# Editing an antibody Fv against a helix-turn-helix protein

Our target is a helix-turn-helix protein from Actinomycetes.

Target sequence: MVRNALPARLWSHQEAAEFLGLTPATLHQINYRGTGPRSYKVGRLRKYDPADIAAWLNQRASQPSAA

Starting Fv, with heavy and light chains each numbered sequentially: VH: QVQLQQSGAELARPGASVKLSCKATGYTSTRYLIQWVKQRPGQGMEWIGAIVFEDDVTRYTQKFKGKATLTADKSSSTAFMQLRSLASEDSAVYYCARKDMDQSSTGPVYWGQGTTLTVSS VL: QAVVTQESALTTSPGETVTLTCRSSTGAVTDDYSLNWVQEKPDHLFTGLIGGTSNRNPGVPARFSGSLIGDKAALTITGAQTEDEAIYFCALSYDLHWVFGGGTKLTVL

Every structure and every effect on binding here is computed, not measured.

## Trial 1: heavy V52->W + light S34->N + light S93->R

Together, these edits are computed to be strongly unfavorable. In the starting design, our first reference, heavy V52 lies against target W11 and F19, while light S93 hydrogen-bonds to the backbone of target G21 and light S34 grazes that loop. The variant cannot be placed reliably. Tryptophan and arginine may be too bulky here, but we cannot single out either.

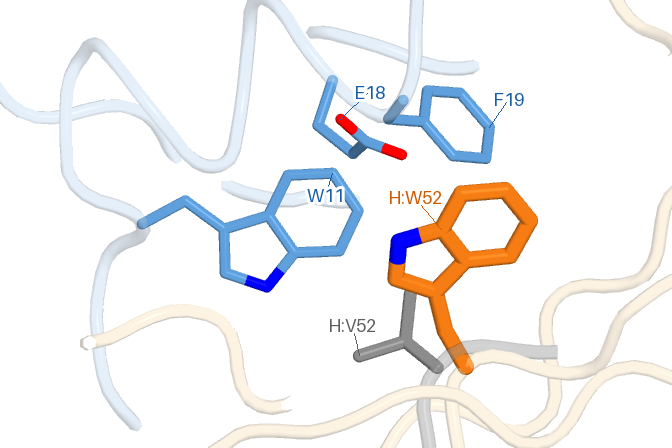
Heavy V52->W near target W11, E18 and F19, with the old side chain gray, the new one orange and target residues blue. Only one of the repeated predictions is pictured each time, with dashes for its possible hydrogen bonds; the text follows the consensus of the predictions, so the two can differ.

## Trial 2: heavy D55->E + heavy R59->Y + heavy M101->K + heavy D102->Y

This variant is far less likely to bind, by the model. In the reference, heavy D55 hydrogen-bonds to target W11, and heavy R59 to the backbone of target L20. Heavy M101 covers target W11 and F19, with heavy D102 at the margin. No dependable complex emerges, so we can only suspect that this aromatic patch is disturbed.

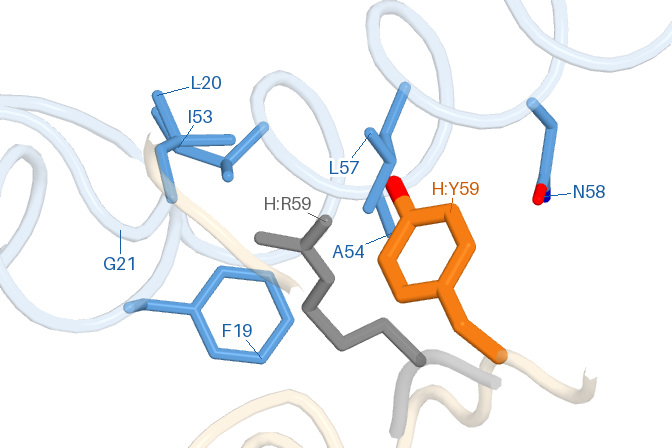
Heavy R59->Y, overlaid on the reference pose, near target F19, L20 and L57.

## Trial 3: light S34->L

Leucine at this CDR-L1 position is computed to be favorable. Where serine only brushes target G21 and T23, leucine rests against G21, L22 and T23. Its larger nonpolar side chain probably fills space beside the target loop. This design becomes the reference.

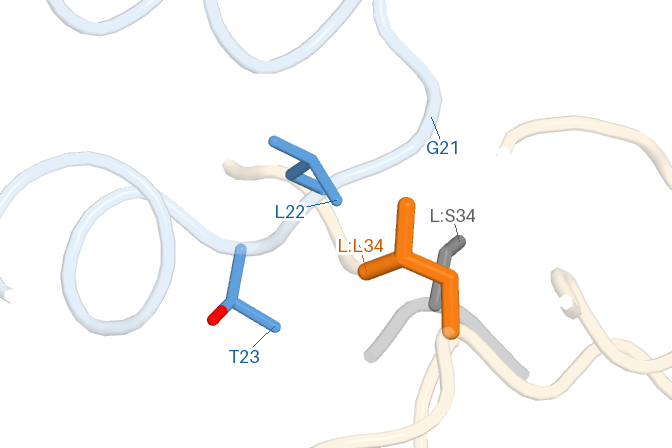
Light S34->L beside target G21, L22 and T23.

## Trial 4: heavy R59->E + heavy M101->S + heavy S105->N + light D32->T

The model finds this combination much less likely to bind, and offers no trustworthy placement. Heavy S105 and light D32 are peripheral in the reference. The likelier costs are that glutamate cannot donate heavy R59's hydrogen bonds to the target F19 and L20 backbone, and serine cannot match heavy M101's cover of target W11.

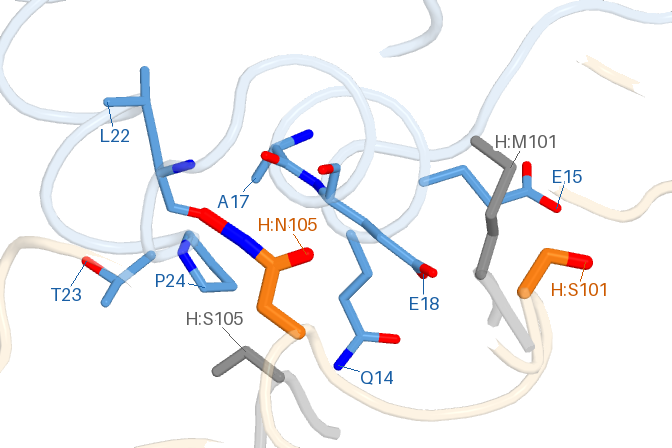
Heavy M101->S + heavy S105->N near target Q14, E15 and E18.

## Trial 5: light D31->S

This edit is computed to be about neutral. Either side chain just skims target T23. Light D32 gains a backbone hydrogen bond to target T26, and light S93 settles against target G21, without evident benefit. We keep the reference.

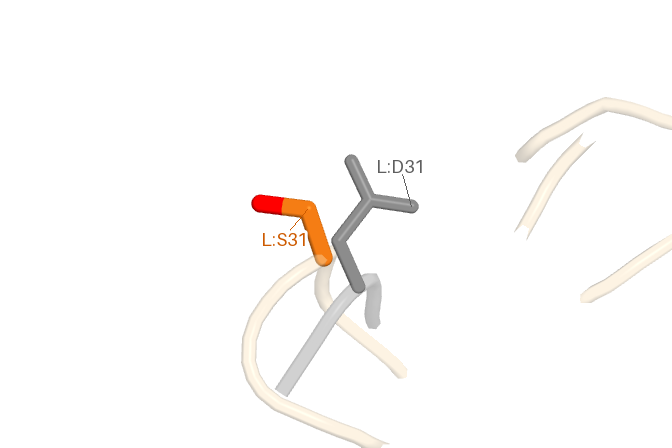
Light D31->S, with no target residue close enough to draw.

## Trial 6: heavy R31->D + light D32->V + light L34->I

Here the computed effect is highly unfavorable. Heavy R31 normally lies on target W11 and forms a salt bridge with target E15, which aspartate could repel. Isoleucine branches earlier than light L34 and might fit the target loop differently; light D32 has little contact to lose. Without a credible structure, these remain guesses.

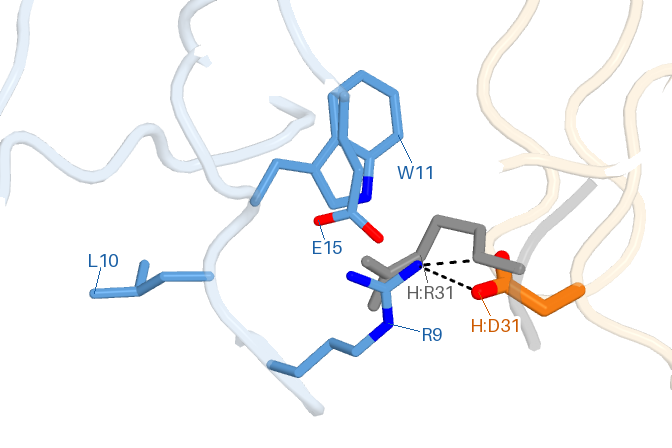
Heavy R31->D near target R9, W11 and E15.

## Trial 7: light L34->D

This edit alone makes binding far less likely, by the model. Leucine's contacts with target G21, L22 and T23 give way to an uncertain complex. Since even little serine is tolerated here, lost bulk seems an incomplete explanation. Pressing a charge against this loop probably adds a penalty for shedding water.

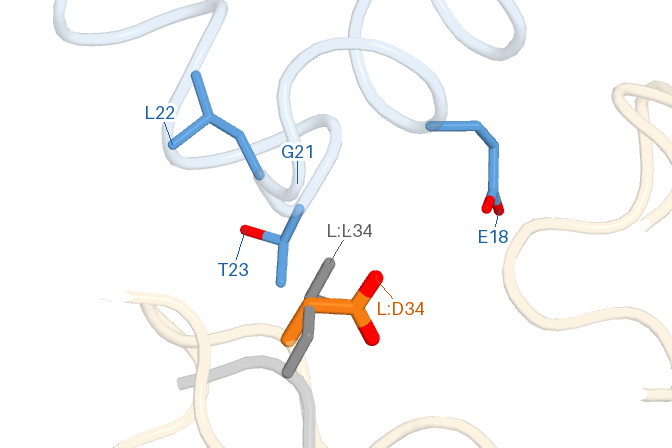
Light L34->D beside target E18, G21, L22 and T23.

## Trial 8: heavy L33->F + light D31->T + light L96->E + light H97->N

This set is computed to be favorable, and all four edits enter the reference. Heavy F33 meets target E18 and F19 as leucine does, perhaps with a better aromatic fit. Light T31 stays marginal, light N97 makes no lasting contact, and light E96 gives up leucine's packing on target L22 and L57.

Elsewhere, heavy D55 and V57 reach target P50 and A54, respectively, while heavy R59 loses its bond to target L20. With gains and losses mixed, no single edit earns the credit.

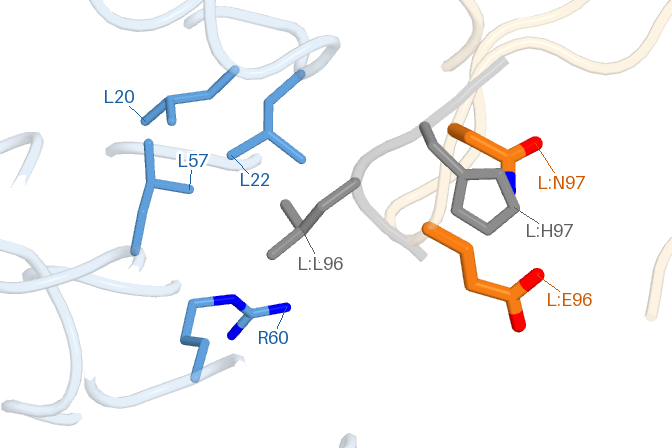
Light L96->E + light H97->N near target L20, L22, L57 and R60.

## Trial 9: heavy Q103->E

Glutamate in this CDR-H3 position is less likely to support binding, by the model. The glutamine has no persistent partner in the reference, whereas glutamate touches target S12 and forms a salt bridge with target K47. But it also approaches target E15, and that repulsion may outweigh the new attraction. Glutamine stays.

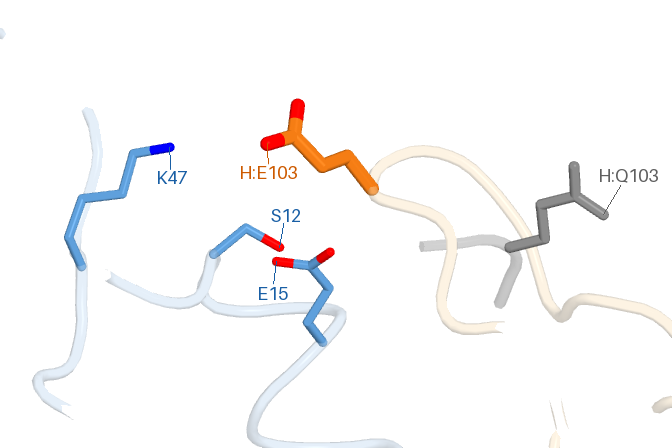
Heavy Q103->E near target S12, E15 and K47, with the old binder overlaid on the new pose.

## Trial 10: heavy F33->S + heavy V57->G + heavy S104->D

These edits are computed to be very unfavorable, leaving the binding geometry unresolved. They remove heavy F33's ring from target E18 and F19, and heavy V57's side chain from target W11, F19, P50 and A54. Heavy D104 also brings an acid near target E18. Lost packing and repulsion could both contribute.

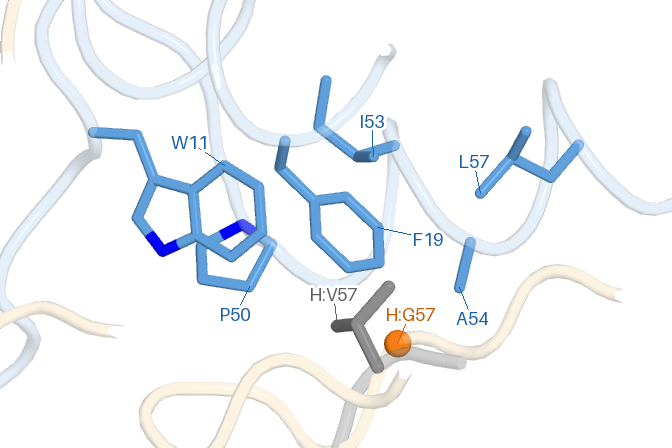
Heavy V57->G, overlaid on the reference pose, near target W11, F19, P50 and A54.

## Trial 11: heavy D102->S

With serine, the design is more likely to bind, by the model, and becomes the reference. Both residues make only glancing contact with target E15, so the benefit may come from removing a negative charge beside an acidic helix. Farther away, light L34 regains target T23, and light D95 forms a salt bridge with target R60.

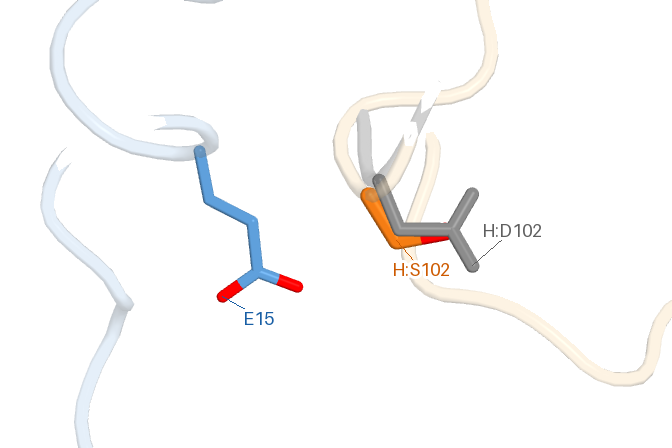
Heavy D102->S beside target E15.

## Trial 12: heavy F53->P + light Y94->H + light E96->G

The computed outcome is favorable, so we carry all three edits forward. Going in, light E96 touches target L22 and pairs with target R60. Glycine trades these contacts for a backbone-to-backbone hydrogen bond with target G21, possibly helped by its flexibility. Heavy R59 recovers its bond to target L20, though light D95 loses its salt bridge.

Light H94 only grazes the target loop, and heavy position 53 has no stable contact before or after. Either could act indirectly, so the credit belongs to the set.

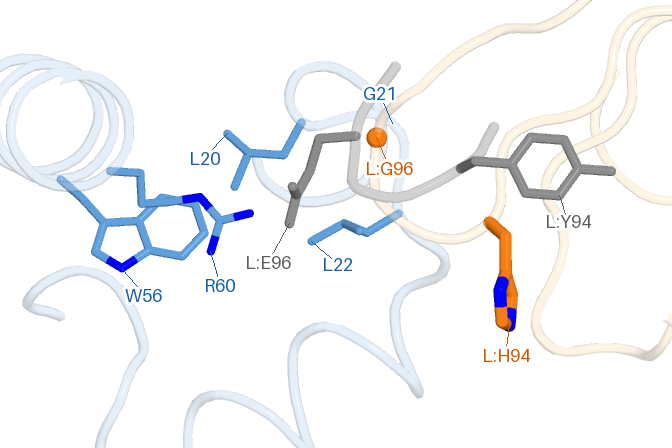
Light Y94->H + light E96->G near target G21, L22 and R60.

## Trial 13: heavy R59->Y

On its own, this edit leaves the design far less likely to bind, by the model. Arginine hydrogen-bonds to the backbone of target F19 and L20; tyrosine instead lies along target L57, N58 and A61. Heavy V57 also loses target W11 and F19, and heavy F33 loses target E18. That suggests arginine holds the surrounding interface in position.

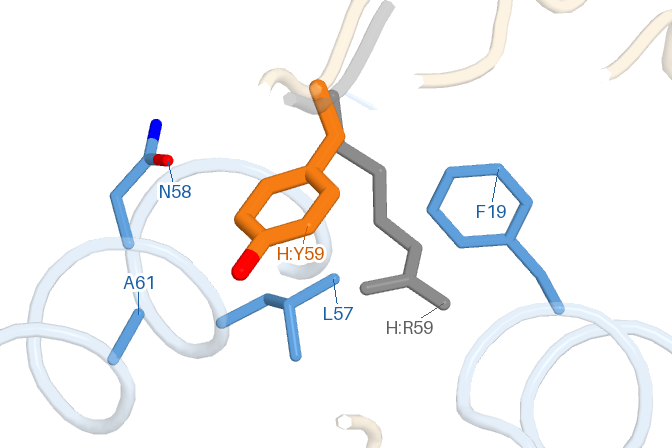
Heavy R59->Y near target F19, L57, N58 and A61, with the old binder overlaid on the new pose.

## Trial 14: heavy E54->Q + heavy D55->G + heavy R59->H + heavy S105->D

This combination is computed to be sharply unfavorable. Heavy Q54 loses the backbone bond to target R9, and heavy G55 leaves target W11 and P50. Heavy H59 bonds to target N58 instead of the F19 and L20 backbone, while heavy D105 sits near target E18. New contacts elsewhere apparently cannot compensate for these CDR-H2 losses.

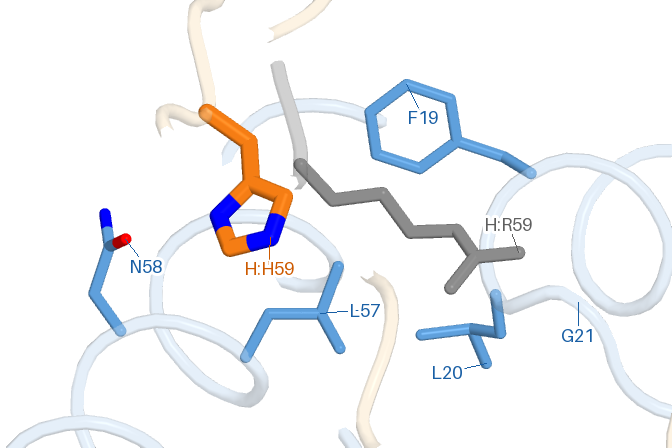
Heavy R59->H near target F19, L20, L57 and N58.

## Trial 15: heavy D55->E + heavy S105->G + heavy T106->I + light G96->E

By the model, this variant is less likely to bind, and the reference stands. Heavy E55 preserves the contacts with target W11 and P50, and heavy G105 loses only a faint touch. However, heavy I106 drops threonine's hydrogen bond to target E18, and light E96 exchanges the target G21 bond for contacts with L22 and R60. Those lost hydrogen bonds are plausible causes.

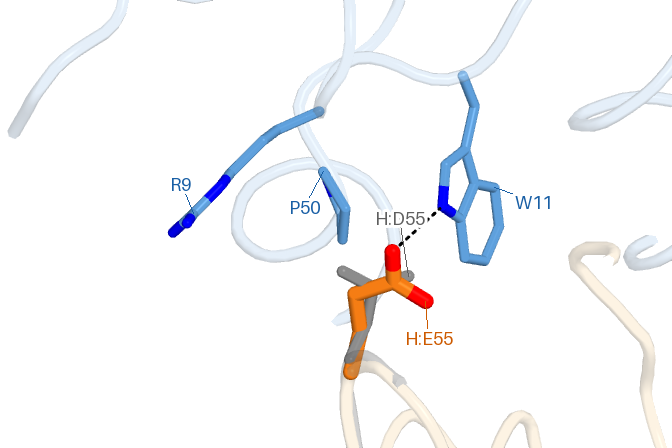
Heavy D55->E beside target R9, W11 and P50.

## The edits carried forward

The best design comes from trial 12 and is far more likely to bind than the start, by the model, with a confidently predicted interface. It carries heavy L33->F + heavy F53->P + heavy D102->S + light D31->T + light S34->L + light Y94->H + light L96->G + light H97->N.

Final sequence: VH: QVQLQQSGAELARPGASVKLSCKATGYTSTRYFIQWVKQRPGQGMEWIGAIVPEDDVTRYTQKFKGKATLTADKSSSTAFMQLRSLASEDSAVYYCARKDMSQSSTGPVYWGQGTTLTVSS VL: QAVVTQESALTTSPGETVTLTCRSSTGAVTTDYLLNWVQEKPDHLFTGLIGGTSNRNPGVPARFSGSLIGDKAALTITGAQTEDEAIYFCALSHDGNWVFGGGTKLTVL

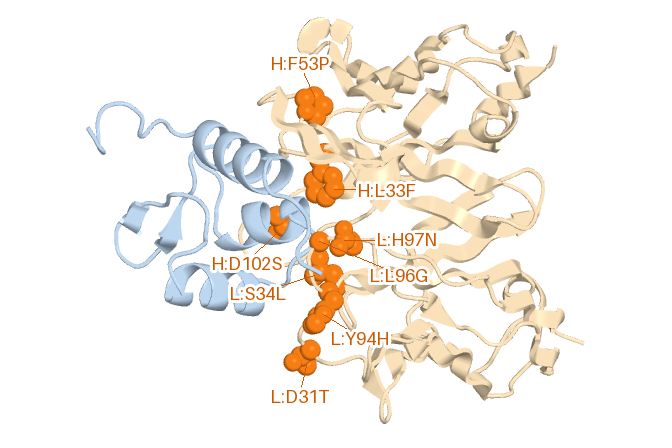
The whole final complex, with the target pale blue, the binder pale orange and side chains that differ from the start as orange spheres.

So what does this target want? Around target W11 and F19, the predictions favor nonpolar cover from heavy F33, V52, V57 and M101, flanked by hydrogen bonds from heavy D55 and especially R59. Target E15 and E18 are met by positive heavy R31 and K99 and polar heavy T106. At the target's G21 loop, the favored design places leucine at light 34, with small light S93 and G96 bonding to the target backbone.

The predictions disfavor acids at light 34 and heavy 102 or 103, and every tested design that replaces heavy R59. They also argue against shrinking the nonpolar cover, although that evidence comes only from combined edits.